# Tuning a minibinder, swap by swap

The target is a dinitrogenase iron-molybdenum cofactor biosynthesis domain-containing protein from Methanobacteriales.

Target sequence: MFGRYRFGSIEYGNKEYNHDIIVHIDGSVSKREKSLSREKYGTSHILSDREIEKLVNENPDVLVVGCGEVGALKVSDEAKNLVKENGIKLVSLPTPEAIKKFNKLKKEGKKVNALIHVTC

Starting binder sequence: GFFFFFFFDDLDEEEFDLVDNLYDAILLIRKLMKRIKKNGENSEEDKEYLREIMRRAKKYMDELIKRRSR

All structures and binding effects described here come from prediction, not measurement.

## Glu13→Lys/Asp24→Glu

Where does this binder variant stand relative to the parent sequence? Far behind in predicted binding, so the parent stays.

Binder Glu13 forms a salt bridge with target Arg38, which a positive lysine cannot do. Binder Glu24 keeps the aspartate's hydrogen bonds to target His45, His117, Thr119 and Cys120, though it leaves Phe7. The charge reversal seems the likelier cause.

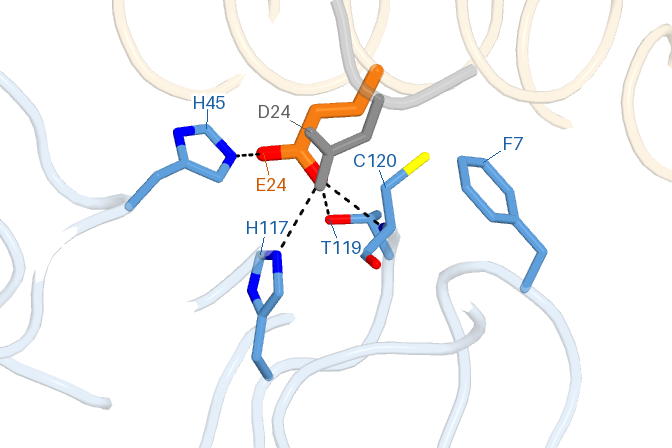
Binder Asp24→Glu near target His45, His117 and Thr119, with the old side chain gray, the new one orange and target residues blue. Only one of the repeated predictions is pictured each time, with dashes for its possible hydrogen bonds; the text goes by what most predictions agree on, which may be fewer bonds.

## Asp20→Asn/Asp24→Glu

Can I order this variant without worrying about losing binding? No, predicted binding drops sharply.

Binder Asp20 pairs with target Lys34 and hydrogen-bonds to Ser44; neutral asparagine keeps neither link. The binder shifts, and its Glu24 rests on target Phe7 and Cys120 without the hydrogen bonds. The acid at 20 may help hold the helix in place.

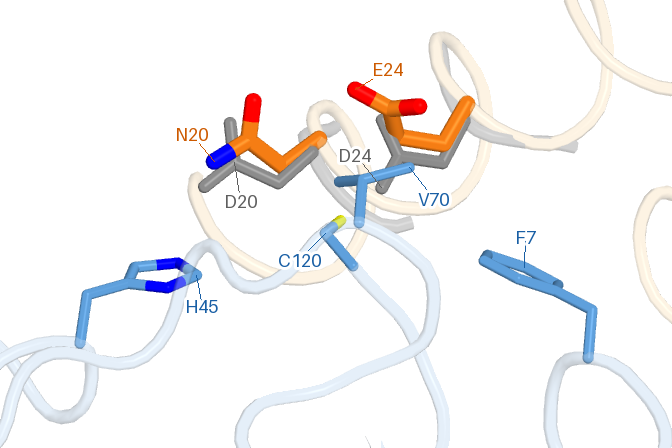
Binder Asp20→Asn/Asp24→Glu near target Phe7, His45 and Cys120, with the old binder overlaid on the new pose.

## Glu13→Gln/Arg56→Trp

What do these swaps do to the strength of the complex? They are predicted to weaken it greatly.

Binder Gln13 reaches target Arg38 with a hydrogen bond instead of a salt bridge. Binder Trp56 adds contacts with target Gly8, Asn18 and the Phe7 backbone, yet these do not rescue the variant. Lost charge or added bulk could be responsible.

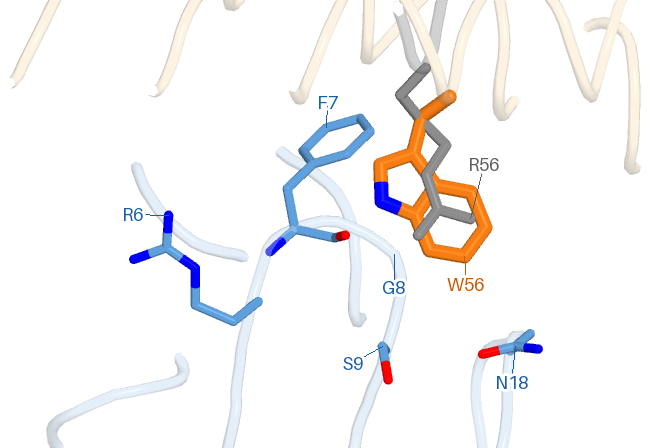
Binder Arg56→Trp beside target Phe7, Gly8 and Asn18.

## Asp20→Glu/Leu28→Glu/Tyr60→Glu

Is this variant better, worse or tied? Far worse in the prediction, which finds no reliable binding arrangement.

In the parent sequence, binder Leu28 lies against target Phe7, while binder Tyr60 only grazes the target. A charge beside that aromatic ring is plausibly costly, as is lengthening binder Asp20, but the effects cannot be separated.

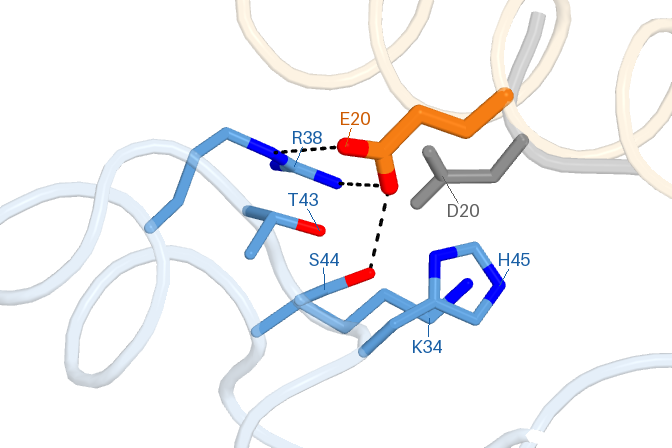
Binder Asp20→Glu with target Lys34, Arg38 and Ser44.

## Ala25→Val/Lys31→Leu

Is this variant predicted to be the better binder? No, it is predicted to be worse.

Binder Val25 still touches target Phe7, and binder Leu31 still touches target Val70, so the contacts do not explain the loss. Branched valine may suit this helical position less well than alanine.

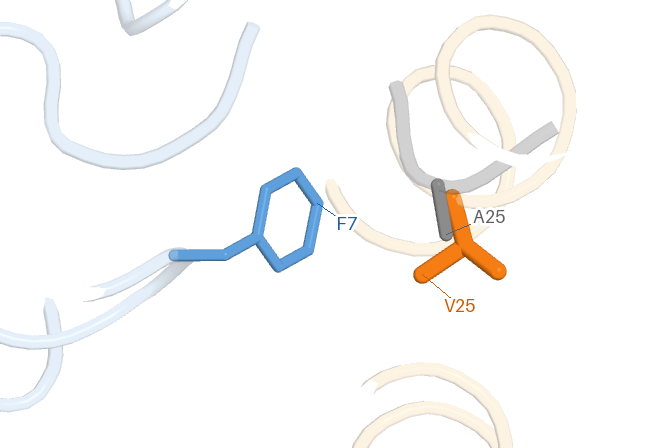
Binder Ala25→Val beside target Phe7.

## Glu52→Trp/Arg56→Val

What's the likely effect of this pair? No real change in predicted binding, so the parent sequence stays.

Binder Trp52 gives up a salt bridge with target Arg6, but lies against that residue and hydrogen-bonds to the Phe7 backbone. Binder Val56 still touches target Phe7 and removes a positive charge near Arg6. Gains and losses may cancel.

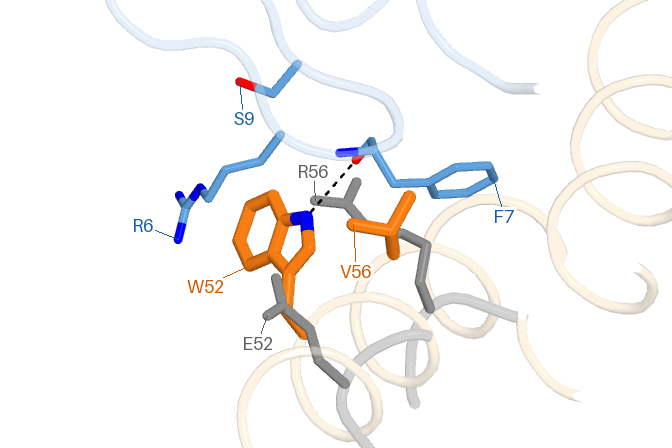
Binder Glu52→Trp/Arg56→Val near target Arg6, Phe7 and Ser9.

## Phe16→Tyr/Asp24→Arg/Glu52→Gln

How does this variant compare with the parent sequence? It falls behind in modelled binding.

The binder shifts, and its Arg24 loses the hydrogen bonds to target His45, His117, Thr119 and Cys120, a site that probably prefers an acceptor to a long, positive donor. Binder Tyr16 leaves target Arg38, and binder Gln52 loses the salt bridge to target Arg6.

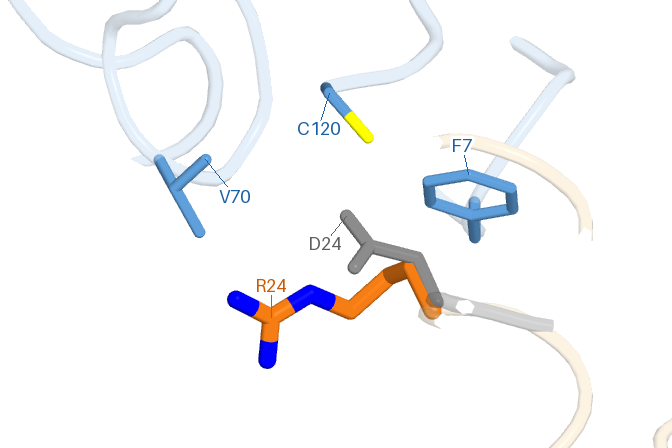
Binder Asp24→Arg near target Phe7, Val70 and Cys120, with the old binder overlaid on the new pose.

## Glu14→Met/Asp24→Arg/Arg56→Tyr

Can I make these swaps and expect to keep binding? No, predicted binding falls steeply, with no dependable placement on the target.

Methionine cannot reproduce binder Glu14's salt bridge to target Lys31. Arginine again replaces the hydrogen-bonding acid at binder position 24, and tyrosine brings a ring to 56. Any of these could contribute.

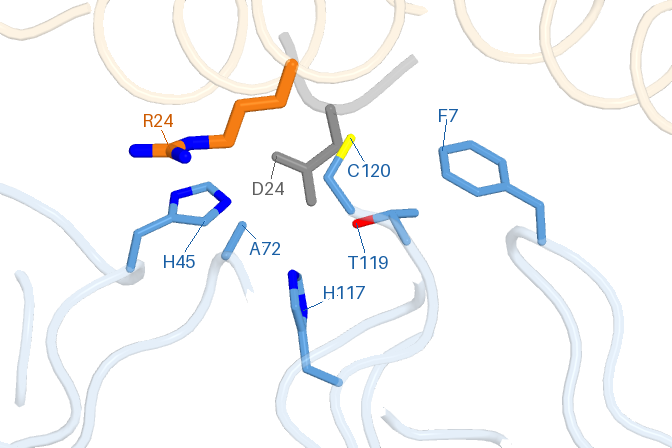
Binder Asp24→Arg with target His45, His117, Thr119 and Cys120.

## Phe16→Trp/Asp20→Glu/Asp24→Pro

What happens to the strength of the complex? It is predicted to weaken greatly, and no convincing arrangement emerges.

Proline removes binder Asp24's carboxylate and tends to disrupt helices, making it a strong suspect. However, the other swaps also enlarge binder side chains near target Arg38 and Ser44.

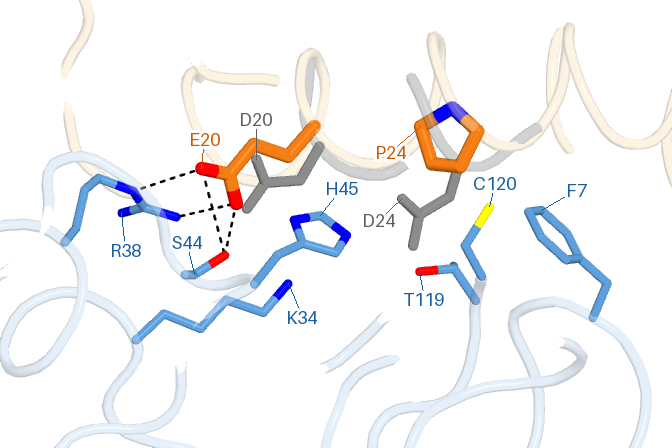
Binder Asp20→Glu/Asp24→Pro with target Lys34, Ser44, His45 and Thr119.

## Phe16→Lys/Leu27→Met/Ile53→Val

Better, worse or a tie? Better in predicted binding, and this variant becomes the parent sequence.

Binder Leu27 only brushes target Cys120, whereas flexible methionine settles against both Cys120 and Ala72. Binder Lys16 and Val53 keep their contacts with target Arg38 and Phe7, respectively. Binder Asp17 and Asp20 switch from target Lys34 to Arg38, but weaker variants do that too. Closer packing may help, though no swap is isolated.

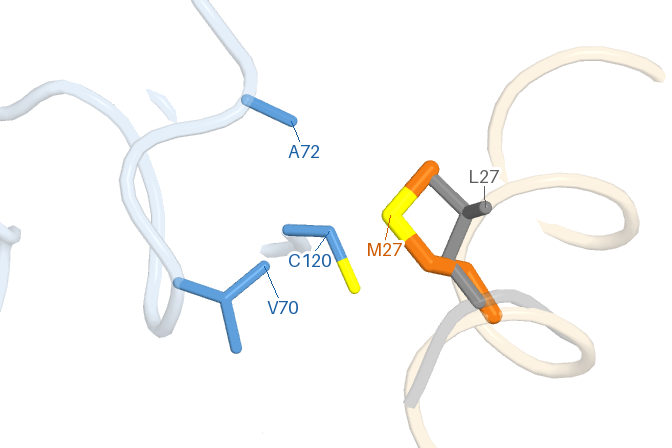
Binder Leu27→Met near target Val70, Ala72 and Cys120.

## Glu13→Asn/Lys16→Gln/Glu52→Pro

Is this variant predicted to bind better than the new parent? No, it is predicted to bind less well.

Binder Gln16 still touches target Arg38, but binder Asn13 loses the salt bridge there. Binder Pro52 loses the bridge to target Arg6 and may strain its helix. Removing these acids plausibly loosens both ends of the interface.

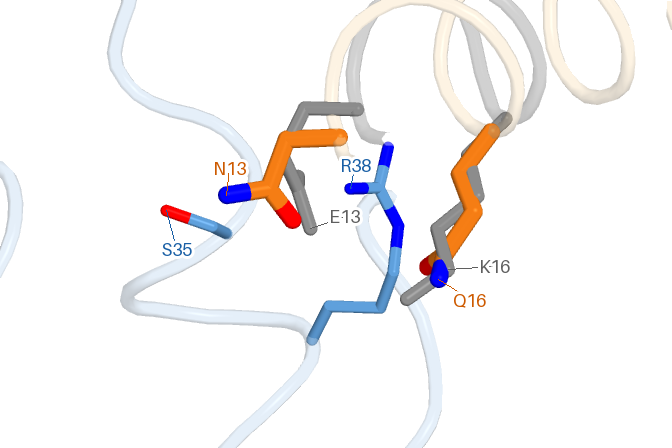
Binder Glu13→Asn/Lys16→Gln near target Ser35 and Arg38.

## Leu28→Phe/Arg56→Lys

What is this pair likely to do? A gain in binding is predicted, and both swaps join the parent sequence.

Binder Phe28 keeps leucine's contacts with target Phe7 and Glu69 and also reaches Val70, suggesting that the ring fills this largely nonpolar patch better. Binder Lys56 retains a hydrogen bond to the target's Phe7 backbone and adds one to Ser9. Either swap could carry the gain.

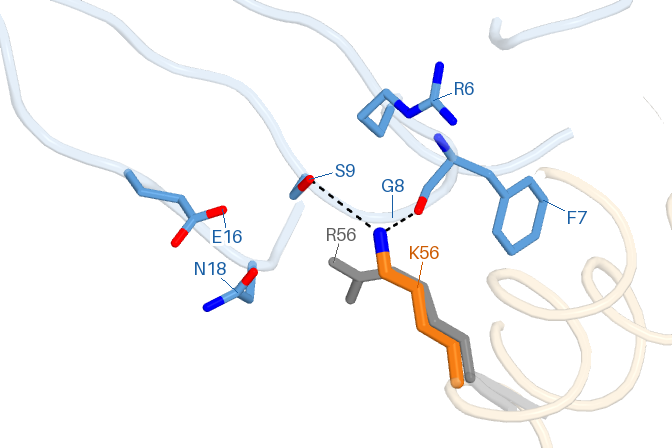
Binder Arg56→Lys near target Phe7, Gly8 and Ser9.

## Lys31→Ile/Met54→Gln/Ala57→Lys

Where does this variant stand against the parent sequence? About level in predicted binding, so it is not kept.

Binder Ile31 touches target Val70 as lysine does, suggesting that this contact needs hydrocarbon rather than charge. Binder positions 54 and 57 have no lasting target contact before or after.

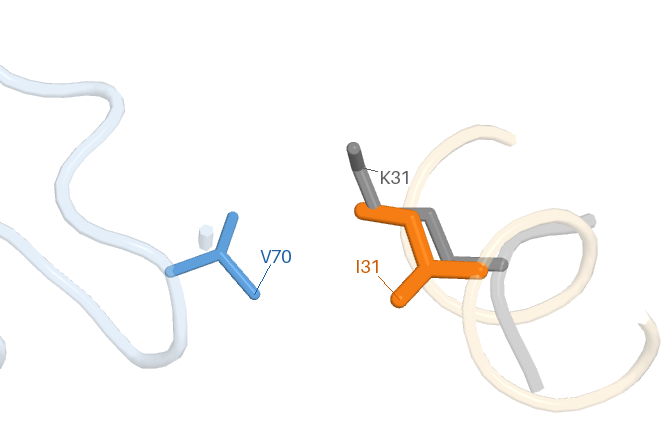
Binder Lys31→Ile beside target Val70.

## Asp17→Glu/Met27→Leu/Glu52→Ala

Can I order this one without risking binding? No, binding is expected to drop.

Binder Asp17 bridges target Lys31 and Arg38, while the longer glutamate keeps only Lys31. Binder Ala52 loses the salt bridge to target Arg6. Binder Leu27 touches target Cys120, which Met27 now only grazes, so the lost charge pairs seem the likelier explanation.

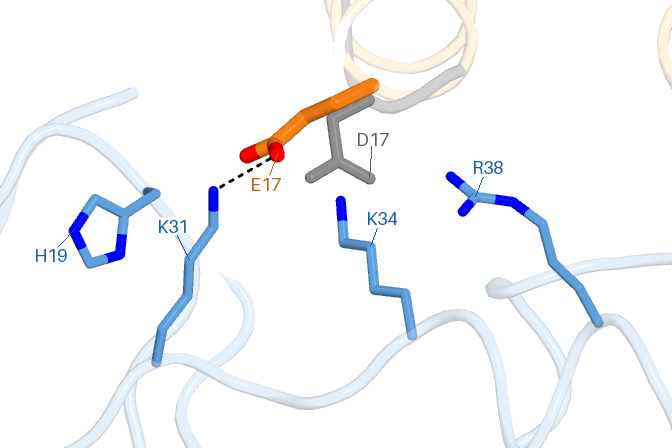
Binder Asp17→Glu near target Lys31, Lys34 and Arg38.

## Phe7→Tyr/Lys34→Arg

What do these swaps do to the complex? Nothing notable is predicted, and the parent sequence stays.

This Phe7 and Lys34 belong to the binder, not the target. Both swaps are conservative, and neither position holds a persistent target contact.

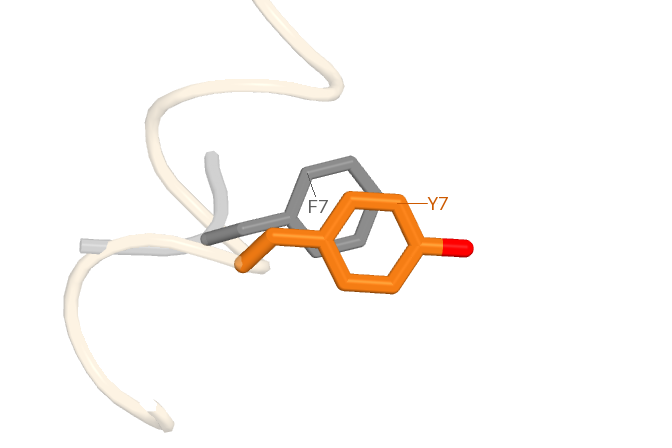
Binder Phe7→Tyr, with no target residue close enough to draw.

## Phe5→Tyr/Glu41→Pro

Would you tag this variant better, worse or tied? Tied in predicted binding, so neither swap is carried forward.

Neither binder position engages the target, before or after. Position 41 lies in a loop, where proline is often easier to accommodate than in a helix.

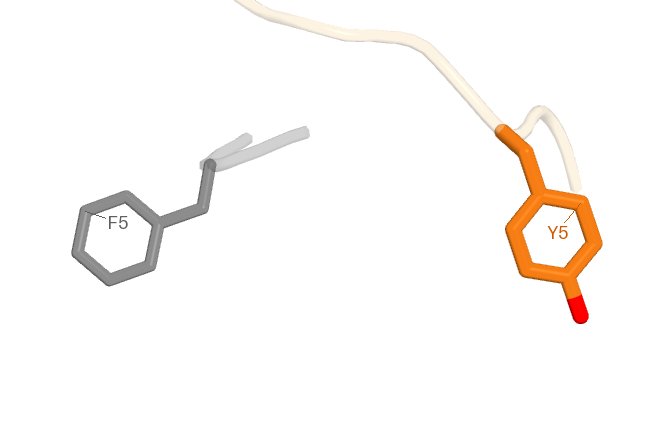
Binder Phe5→Tyr, with the old binder overlaid on the new pose and no target residue close enough to draw.

## Tyr49→His/Lys56→Tyr/Tyr60→Leu

Is this variant predicted to be the better binder? No, it is predicted to be much worse.

Binder Tyr49 lies against target Arg6, Phe7 and Glu69; smaller histidine keeps only a hydrogen bond to Glu69. Binder Tyr56 loses lysine's hydrogen bonds to target Ser9 and the Phe7 backbone, and binder Leu60 loses a glancing contact. Binder Asp24 also parts from target His117, suggesting that the disturbance spreads.

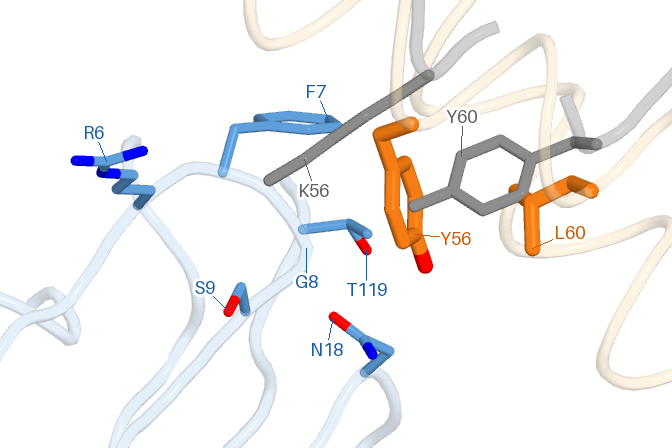
Binder Lys56→Tyr/Tyr60→Leu near target Phe7, Gly8, Ser9 and Thr119.

## Phe8→Glu/Lys16→Arg/Asp24→Glu

What's the likely effect of these swaps? Predicted binding barely changes, so the parent sequence stays.

Binder Glu8 drops phenylalanine's contact with target Arg38, while binder Arg16 preserves lysine's. Binder Glu24 keeps the hydrogen bonds to target His45, His117, Thr119 and Cys120. Glutamate can apparently serve here, which points to the swaps at 13 and 20 in the earlier Glu24 variants, although the parent differs.

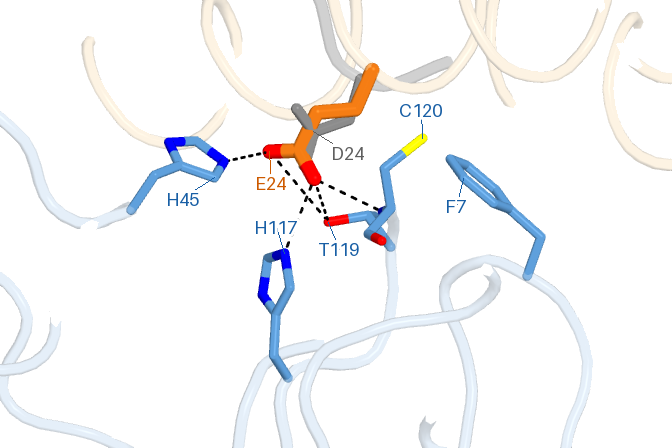
Binder Asp24→Glu near target His45, His117, Thr119 and Cys120.

## What the target wants from a binder

The best design carries Phe16→Lys/Leu27→Met/Leu28→Phe/Ile53→Val/Arg56→Lys and is predicted to bind far better than the start.

Final binder sequence: GFFFFFFFDDLDEEEKDLVDNLYDAIMFIRKLMKRIKKNGENSEEDKEYLREVMRKAKKYMDELIKRRSR

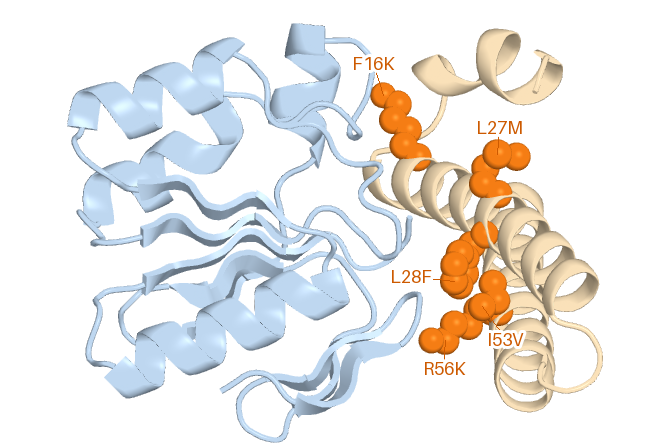
The final complex, with the target pale blue, the binder pale orange and side chains that differ from the start as orange spheres.

The predictions favor an acidic face on the binder's second helix. Glu13, Asp17 and Asp20 pair with target Arg38, with Asp17 also reaching target Lys31 and Asp20 target Ser44. Binder position 24 suits aspartate, or sometimes glutamate, which hydrogen-bonds to target His45, His117, Thr119 and Cys120.

They also favor close packing around target Phe7, supplied by binder Ala25, Phe28, Tyr49 and Val53, with hydrocarbon at binder position 31 against target Val70. Slender Lys56 on the binder reaches target Ser9. Target Arg6 suits binder Glu52, although tryptophan is tolerated there alongside Val56.

The predictions argue against losing the acids at binder positions 13, 20 and 24, lengthening Asp17 or Asp20, adding charge at 28, placing a large ring at 56, or putting proline in the contacting helices. Every variant combines swaps, so these preferences remain inferences.